This site poses a mixed chemical problem: a binder must cover aromatic and aliphatic side chains on a helical surface while accommodating both positive and negative charges around them. The target is a toxin from Methylopila, possibly a single domain of it, and the binder is a nanobody (VHH).

Target sequence: MAYRTTAAAKADLFALFRYGVENFGVAKADAYFSDLLDALDLVSDAPGVGVARPELDPPCRVLFHRLHAIYYGVESDGGVLILRVLHATRDWRRHL

Starting nanobody: EVQLVESGGGLVQAGGSLRLSCVASGISVSRGMFAWYRQPPGNERDWVATILQDDTDPADSVKGRFTVSRDNAKNTLYLQMNSLEPEDTATYYCWDSKHTIWGQGTLVTVSS

Computed backbone of the complex, before any changes:
Amino acid sequence: MAYRTTAAAKADLFALFRYGVENFGVAKADAYFSDLLDALDLVSDAPGVGVARPELDPPCRVLFHRLHAIYYGVESDGGVLILRVLHATRDWRRHL
Amino acid sequence: EVQLVESGGGLVQAGGSLRLSCVASGISVSRGMFAWYRQPPGNERDWVATILQDDTDPADSVKGRFTVSRDNAKNTLYLQMNSLEPEDTATYYCWDSKHTIWGQGTLVTVSS
Repeated sequence: MAYRTTAAAKADLFALFRYGVENFGVAKADAYFSDLLDALDLVSDAPGVGVARPELDPPCRVLFHRLHAIYYGVESDGGVLILRVLHATRDWRRHL
Repeated sequence: EVQLVESGGGLVQAGGSLRLSCVASGISVSRGMFAWYRQPPGNERDWVATILQDDTDPADSVKGRFTVSRDNAKNTLYLQMNSLEPEDTATYYCWDSKHTIWGQGTLVTVSS
């Protein structure tokens, strides 16, 4: 299954990869990011795996995966839209 | 079996241009995240640029000079390198994040 990403989610993913390479080296960044992309595929294939967060704006589902939280919604056509990918300990409101 | 094969390297004068190719087999370049890396002689492998779907993110050291693209019909990734400098001398590799595999690399030598 394919997923779509918002511009913000793409920026999150690029920033995560840059940060990983710059701070932990290519090998660790590659391994972590490969695992993260598998988690995105998982939410695309089984959108119910994340916890519903109807109180968030926009209302969405969240899957915590290792060090990051994947925020996503299910669109009217049944497809998954990745909204954000943020560090799990961060208050996402601080980064708006 | 999944394979990535780089080509297009060679000797070029400073200020020149080259286009590298990475032909994929066993996987589709239209899905997942791919990257270009380079390994200068005697140094560790450095990140050059990434491509995710239709968007790219070049490293600061090559931004404005290198462009990543793909041709889904040929299942090929490209790295267009312009305004080459001697510091760009390296073996260039493409990389697939889903399968964590590397190609054999293609050597680029930029002479002053």

Nothing here is measured: all structures and outcomes come from a structure prediction model. Numbering runs sequentially along each chain, without an antibody scheme. Each mutant carries swaps in the binder and is compared with the parent, the best design so far.

## Mutant 1: T50S

Binder Thr50, in CDR2, rests against target Phe14. What happens when T50S removes its methyl group?

Result: Predicted affinity is about the same, and the parent stays. Serine still contacts Phe14, so the methyl seems dispensable.

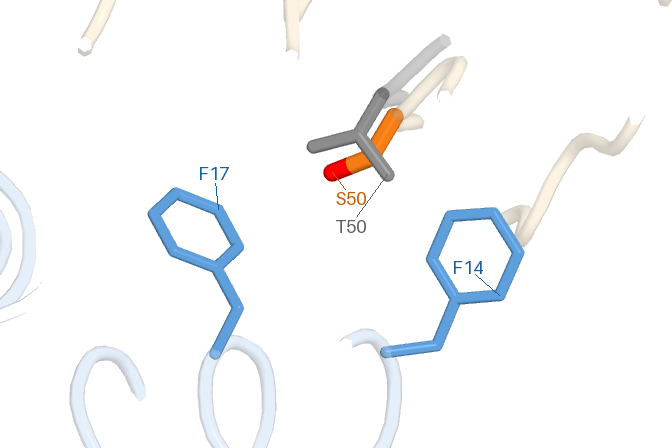
T50S beside target Phe14 and Phe17, with the old side chain gray, the new one orange and target residues blue. Here and below, any dashes link polar atoms that lie close in one sampled model; some don't hold up in repeat predictions, and the text doesn't count them.

## Mutant 2: D55R

Binder Asp55, in CDR2, lies against target Lys10 and Phe14, forming a salt bridge with the lysine. What does reversing its charge with D55R do?

Result: The mutant ranks far lower and cannot be placed reliably on the target. Arginine probably turns attraction to Lys10 into repulsion.

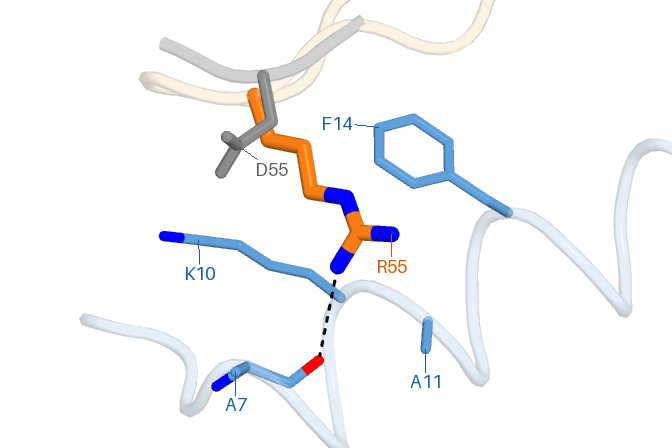
D55R with target Ala7, Lys10, Ala11 and Phe14.

## Mutant 3: R31F

Binder Arg31, in CDR1, has no lasting contact with the target. Does R31F make a difference?

Result: The ranking hardly moves, and the swap is dropped. Phenylalanine finds no steady partner either, suggesting that this position lies outside the interface.

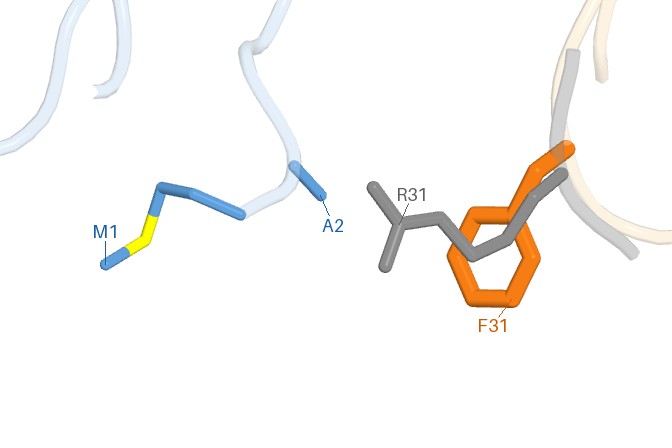
R31F with target Met1 and Ala2.

## Mutant 4: D57Q

Binder Asp57, in CDR2, touches target Phe14 and Arg18 and pairs with the arginine's charge. How does the neutral amide of D57Q compare?

Result: Predicted affinity decreases sharply, and no convincing complex emerges. Glutamine likely gives up the salt bridge with nothing to compensate.

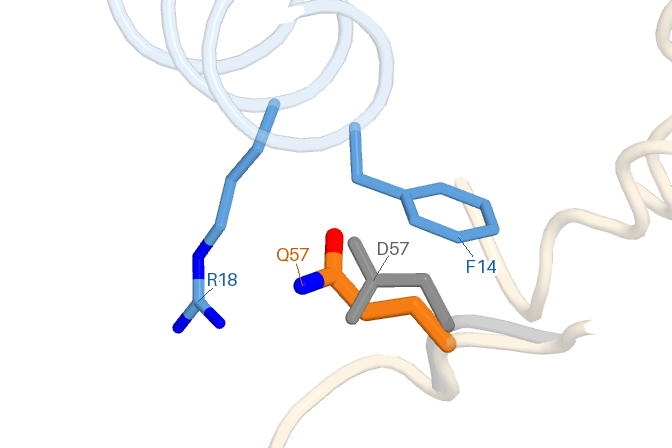
D57Q with target Phe14 and Arg18.

## Mutant 5: D57F

What if D57F replaces the same aspartate with a ring, next to target Phe14 and Arg18?

Result: This is a far poorer predicted binder, with an uncertain placement. A ring can stack on either neighbor in principle, but here that apparently fails to repay the lost charge pair.

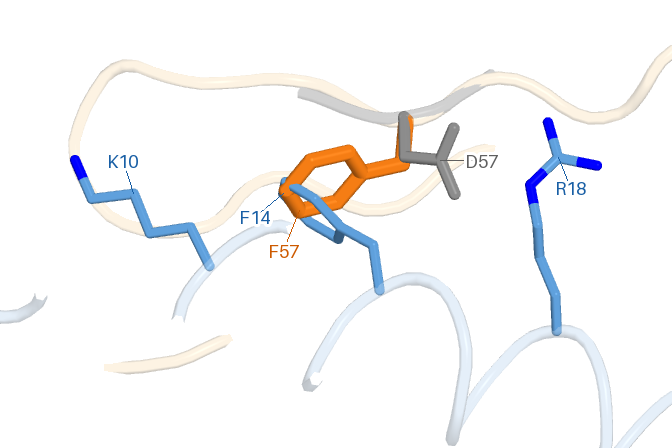
D57F laid onto the parent's pose, with target Lys10, Phe14 and Arg18.

## Mutant 6: T56Y

Binder Thr56, in CDR2, only grazes target Phe14. How does the larger side chain of T56Y fare?

Result: The mutant ranks higher and becomes the parent. Tyr56 still only grazes Phe14, while binder Leu52 gains contact with target Lys10. The benefit may be indirect, through the way the loop sits.

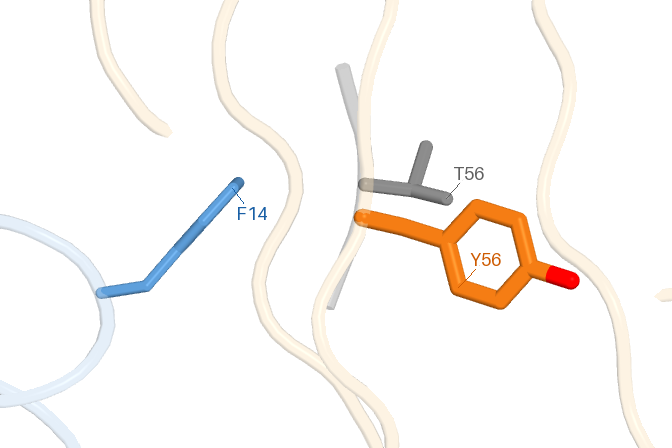
T56Y with target Phe14.

## Mutant 7: L52Y

Binder Leu52, in CDR2, now nestles against target Lys10, Leu13 and Phe14. What follows from making it aromatic with L52Y?

Result: It ranks about level with the parent, which is kept. Tyrosine meets the same residues, so a ring seems tolerated, although binder Gln53 loses its hydrogen bond to target Thr5.

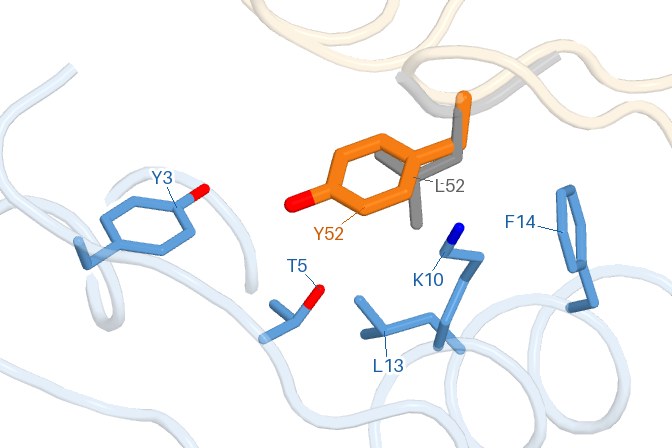
L52Y with target Tyr3, Thr5, Lys10, Leu13 and Phe14.

## Mutant 8: Y56W

Binder Tyr56 brushes target Phe14. Does enlarging its ring with Y56W matter?

Result: The calculation has no clear preference, so tyrosine stays. Tryptophan touches Phe14 just as lightly, and its extra surface appears to go unused.

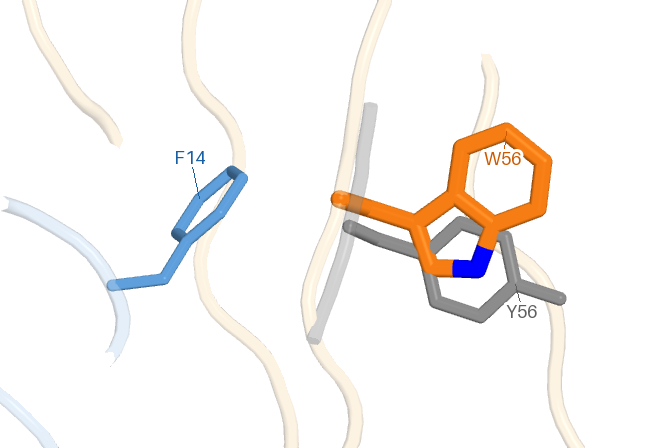
Y56W with target Phe14.

## Mutant 9: T50D

In the current parent, binder Thr50 sits against target Phe14 and Phe17. What is the effect of adding a charge with T50D?

Result: The swap is strongly disfavored by the calculation, which finds no dependable binding mode. Unlike neutral threonine or serine, a carboxylate probably pays heavily for shedding water beside these rings.

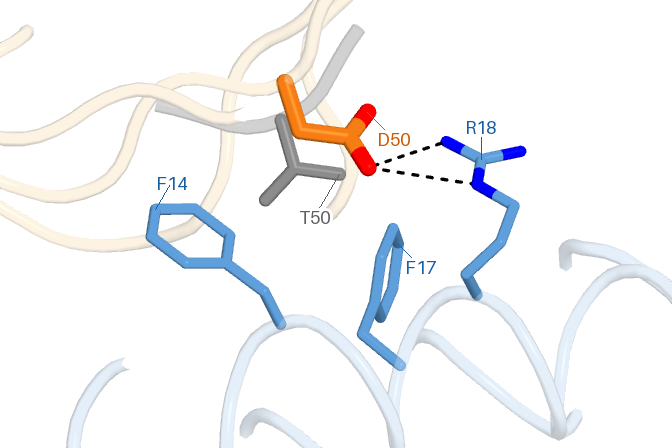
T50D with target Phe14, Phe17 and Arg18.

## Mutant 10: L52P+A59F

Binder Leu52 contacts target Lys10, Leu13 and Phe14, while binder Ala59, also in CDR2, scarcely reaches target Arg18. What does L52P+A59F do?

Result: The pair is predicted to bind much more weakly, with no trustworthy placement. Proline may distort the loop or phenylalanine may crowd its neighbors, but the effects cannot be separated.

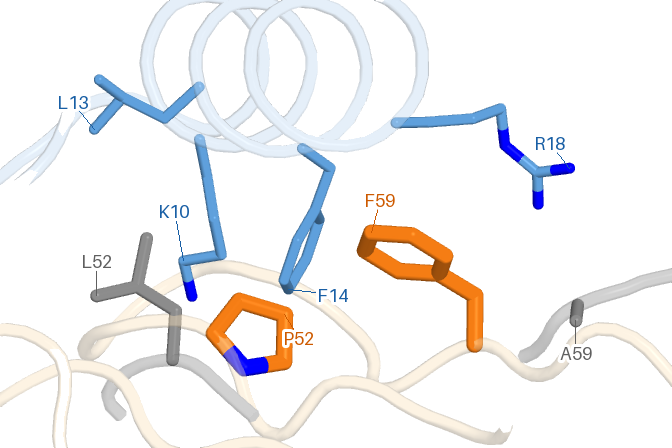
L52P+A59F laid onto the parent's pose, with target Lys10, Leu13, Phe14 and Arg18.

## Mutant 11: L52W+H99N

Binder Leu52 lies on target Lys10, Leu13 and Phe14, whereas binder His99, in CDR3, has no consistent partner. How does L52W+H99N compare?

Result: Predicted affinity decreases. Trp52 keeps leucine's contacts and adds target Tyr3 and Thr5, Asn99 remains unengaged, and binder Thr50 loses target Phe17. Tryptophan's bulk might displace the loop, though a cost from H99N cannot be excluded.

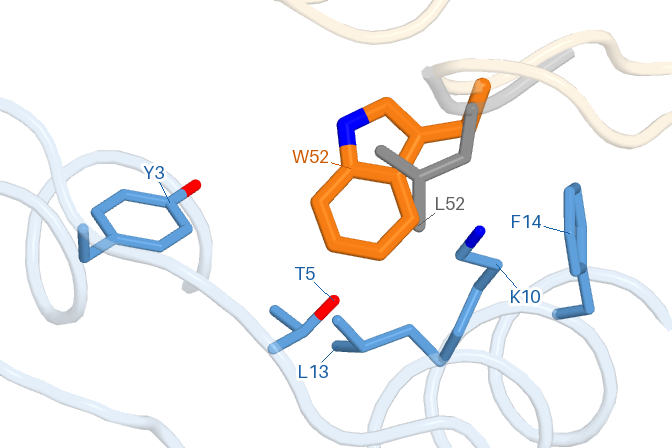
L52W with target Tyr3, Thr5, Lys10, Leu13 and Phe14.

## Mutant 12: D57G

Binder Asp57 touches target Phe14 and bridges to target Arg18. What happens when D57G removes the side chain?

Result: The mutant ranks far lower, and its position on the target is unresolved. Uncompensated loss of both contacts is the likely cause, perhaps along with a floppier loop.

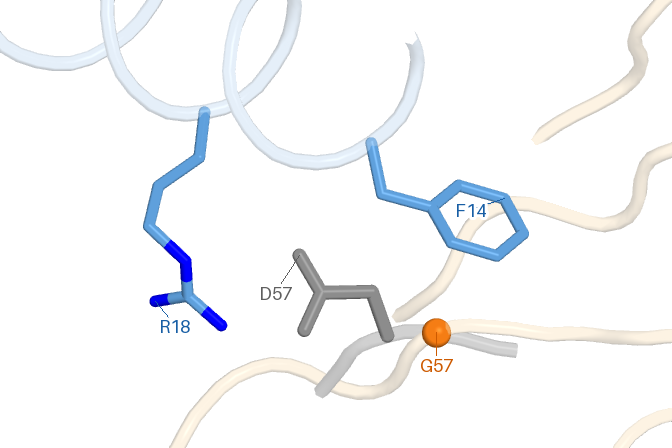
D57G with target Phe14 and Arg18.

## Mutant 13: T100K

Binder Thr100, in CDR3, skims target Ser34. What does the long, positive side chain of T100K bring?

Result: Predicted affinity is essentially unchanged, and the parent stays. Lysine only brushes target Ala31 and Ser34, suggesting a peripheral position. Binder Trp95, Lys98 and Trp102 lose contacts with target Phe17, Asp38 and Val26, respectively, at no evident net cost.

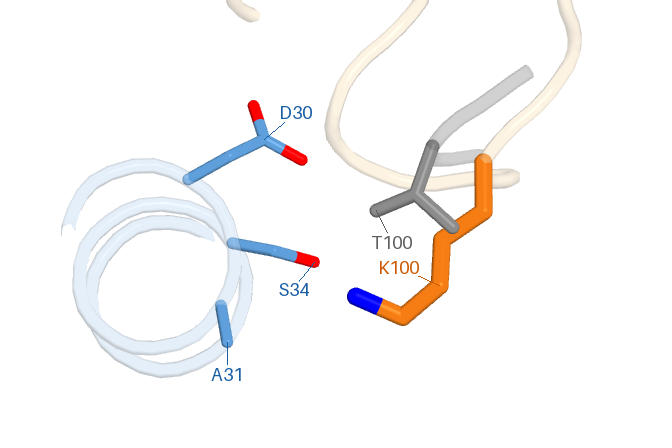
T100K with target Asp30, Ala31 and Ser34.

## Mutant 14: D57Y+W95Y

Binder Asp57 engages target Phe14 and Arg18. Binder Trp95, in CDR3, leans on target Phe17 and Asp30 and hydrogen-bonds to the latter. What comes of D57Y+W95Y?

Result: The pair ranks about the same as the parent and is not carried forward. The binder shifts, with Tyr57 spreading over target Phe14, Phe17, Arg18 and Val21, and Tyr95 just reaching Asp30. Other contacts rearrange: binder Leu52 gains target Phe17, for example, while binder Thr50 loses Phe14. New packing may offset the missing salt bridge, but neither swap is tested alone.

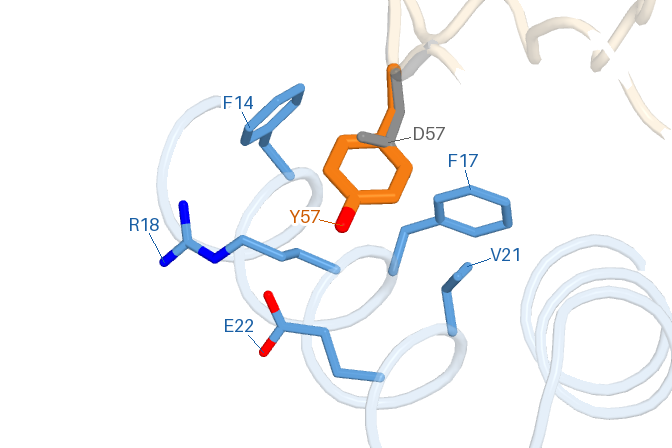
D57Y with the parent laid onto the new pose, beside target Phe14, Phe17, Arg18, Val21 and Glu22.

## Mutant 15: T100P

Binder Thr100 makes only glancing contact with target Ser34. How does restricting its backbone with T100P play out?

Result: It is neither a better nor a poorer predicted binder, so threonine stays. Proline has no steady target contact, and binder Trp95 and Trp102 lose target Phe17 and Val26, respectively. Position 100 again looks permissive.

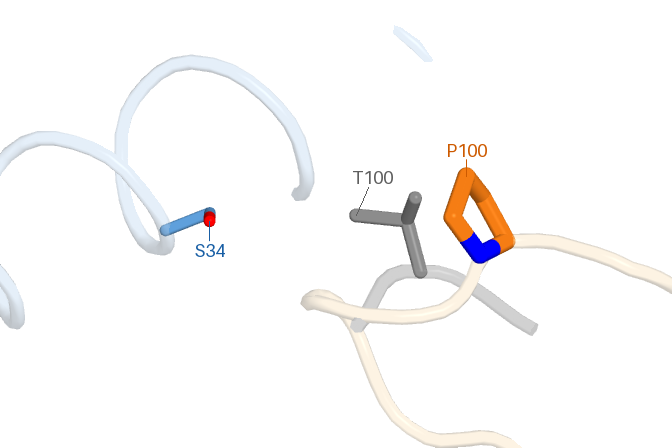
T100P with target Ser34.

## Mutant 16: Y56E+S97Y

Binder Tyr56 grazes target Phe14, and binder Ser97, in CDR3, has a backbone hydrogen bond with target Ser34. What does Y56E+S97Y do?

Result: The combination is disfavored by the calculation and gives no reliable complex. Glutamate may forfeit the benefit of a ring at 56, or tyrosine may fit poorly at 97; there are no dependable contacts to decide.

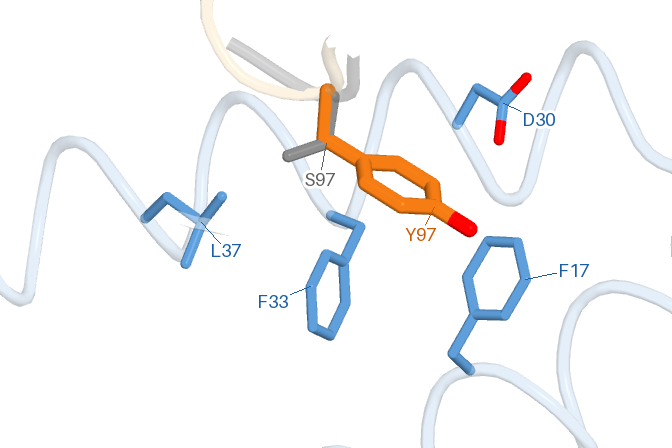
S97Y with target Phe17, Asp30, Phe33 and Leu37.

## Mutant 17: L52I+W95K

Binder Leu52 touches target Lys10, Leu13 and Phe14, and binder Trp95 contacts target Phe17 and hydrogen-bonds to target Asp30. How does L52I+W95K fare?

Result: The mutant is predicted to bind far more tightly and becomes the parent. Lys95 forms a salt bridge with Asp30, while Ile52 holds Lys10 and Phe14. Binder Met33 trades target Phe17 for Leu37, and binder Ser97 gains target Phe33. However, binder Gln53 loses its hydrogen bond to target Thr5, and binder Asp60 nears the like-charged target Glu22. The new charge pair plausibly outweighs these costs, though neither swap can be credited alone.

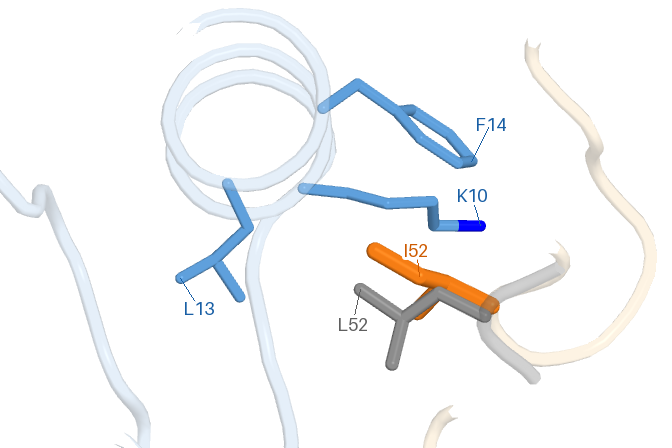
L52I with target Lys10, Leu13 and Phe14.

## Mutant 18: S97F

Binder Ser97 now lies against target Phe33. What happens when S97F puts a nonpolar ring there?

Result: Predicted affinity increases, and the swap is kept. Phe97 meets target Phe17, Phe33 and Leu37 and has a backbone hydrogen bond with target Ser34. It probably covers hydrophobic surface that serine leaves open. The earlier tyrosine here carries an extra hydroxyl and comes with binder Glu56 and Trp95, so the two rings are not directly comparable.

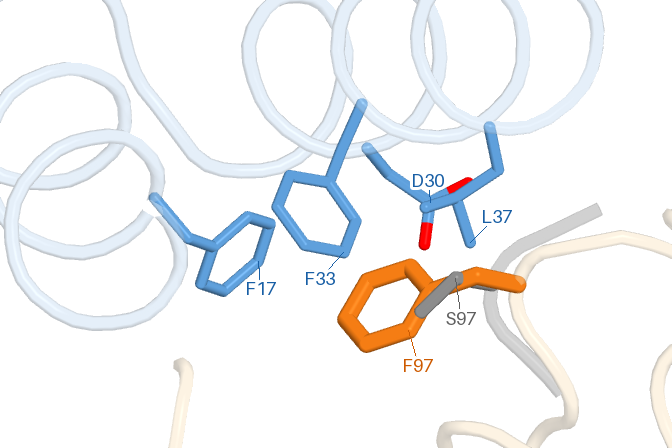
S97F with target Phe17, Asp30, Phe33 and Leu37.

## The resulting design

The best design overall carries L52I+T56Y+W95K+S97F. It ranks far higher than the starting nanobody, and its interface is predicted with confidence.

Final sequence: EVQLVESGGGLVQAGGSLRLSCVASGISVSRGMFAWYRQPPGNERDWVATIIQDDYDPADSVKGRFTVSRDNAKNTLYLQMNSLEPEDTATYYCKDFKHTIWGQGTLVTVSS

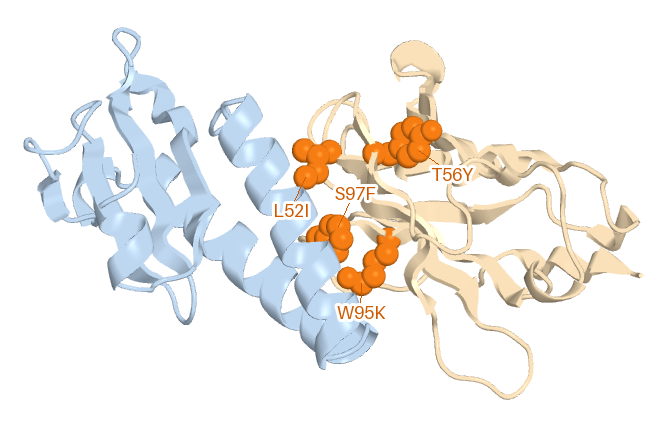
The whole final complex, with the target pale blue, the binder pale orange and side chains that differ from the start as orange spheres.

## What this target wants

The predictions favor a hydrophobic center ringed by complementary charges. In the center, binder Met33, Tyr37, Trp47, Thr50, Ile52 and Phe97 cover target Leu13, Phe14, Phe17, Val21, Val26, Phe33 and Leu37. Position 50 suits a small, neutral side chain, 52 accepts leucine, isoleucine or tyrosine, and 97 benefits from phenylalanine, at least alongside Lys95. An aromatic at binder position 56 is also favored, although its direct contacts do not explain why.

Around the rim, binder Asp55 pairs with target Lys10, and binder Asp57 and Asp60 with target Arg18. Binder Lys95 and Lys98 answer target Asp30 and Asp41, respectively.

The predictions argue against a positive charge at binder position 55, a negative one at 50, and removing Asp57 without compensating contacts. Proline and tryptophan at 52 are suspect, though each appears only in a double mutant. The swaps tried at 31 and 100 gain nothing, and touching more of the target does not by itself make a better predicted binder.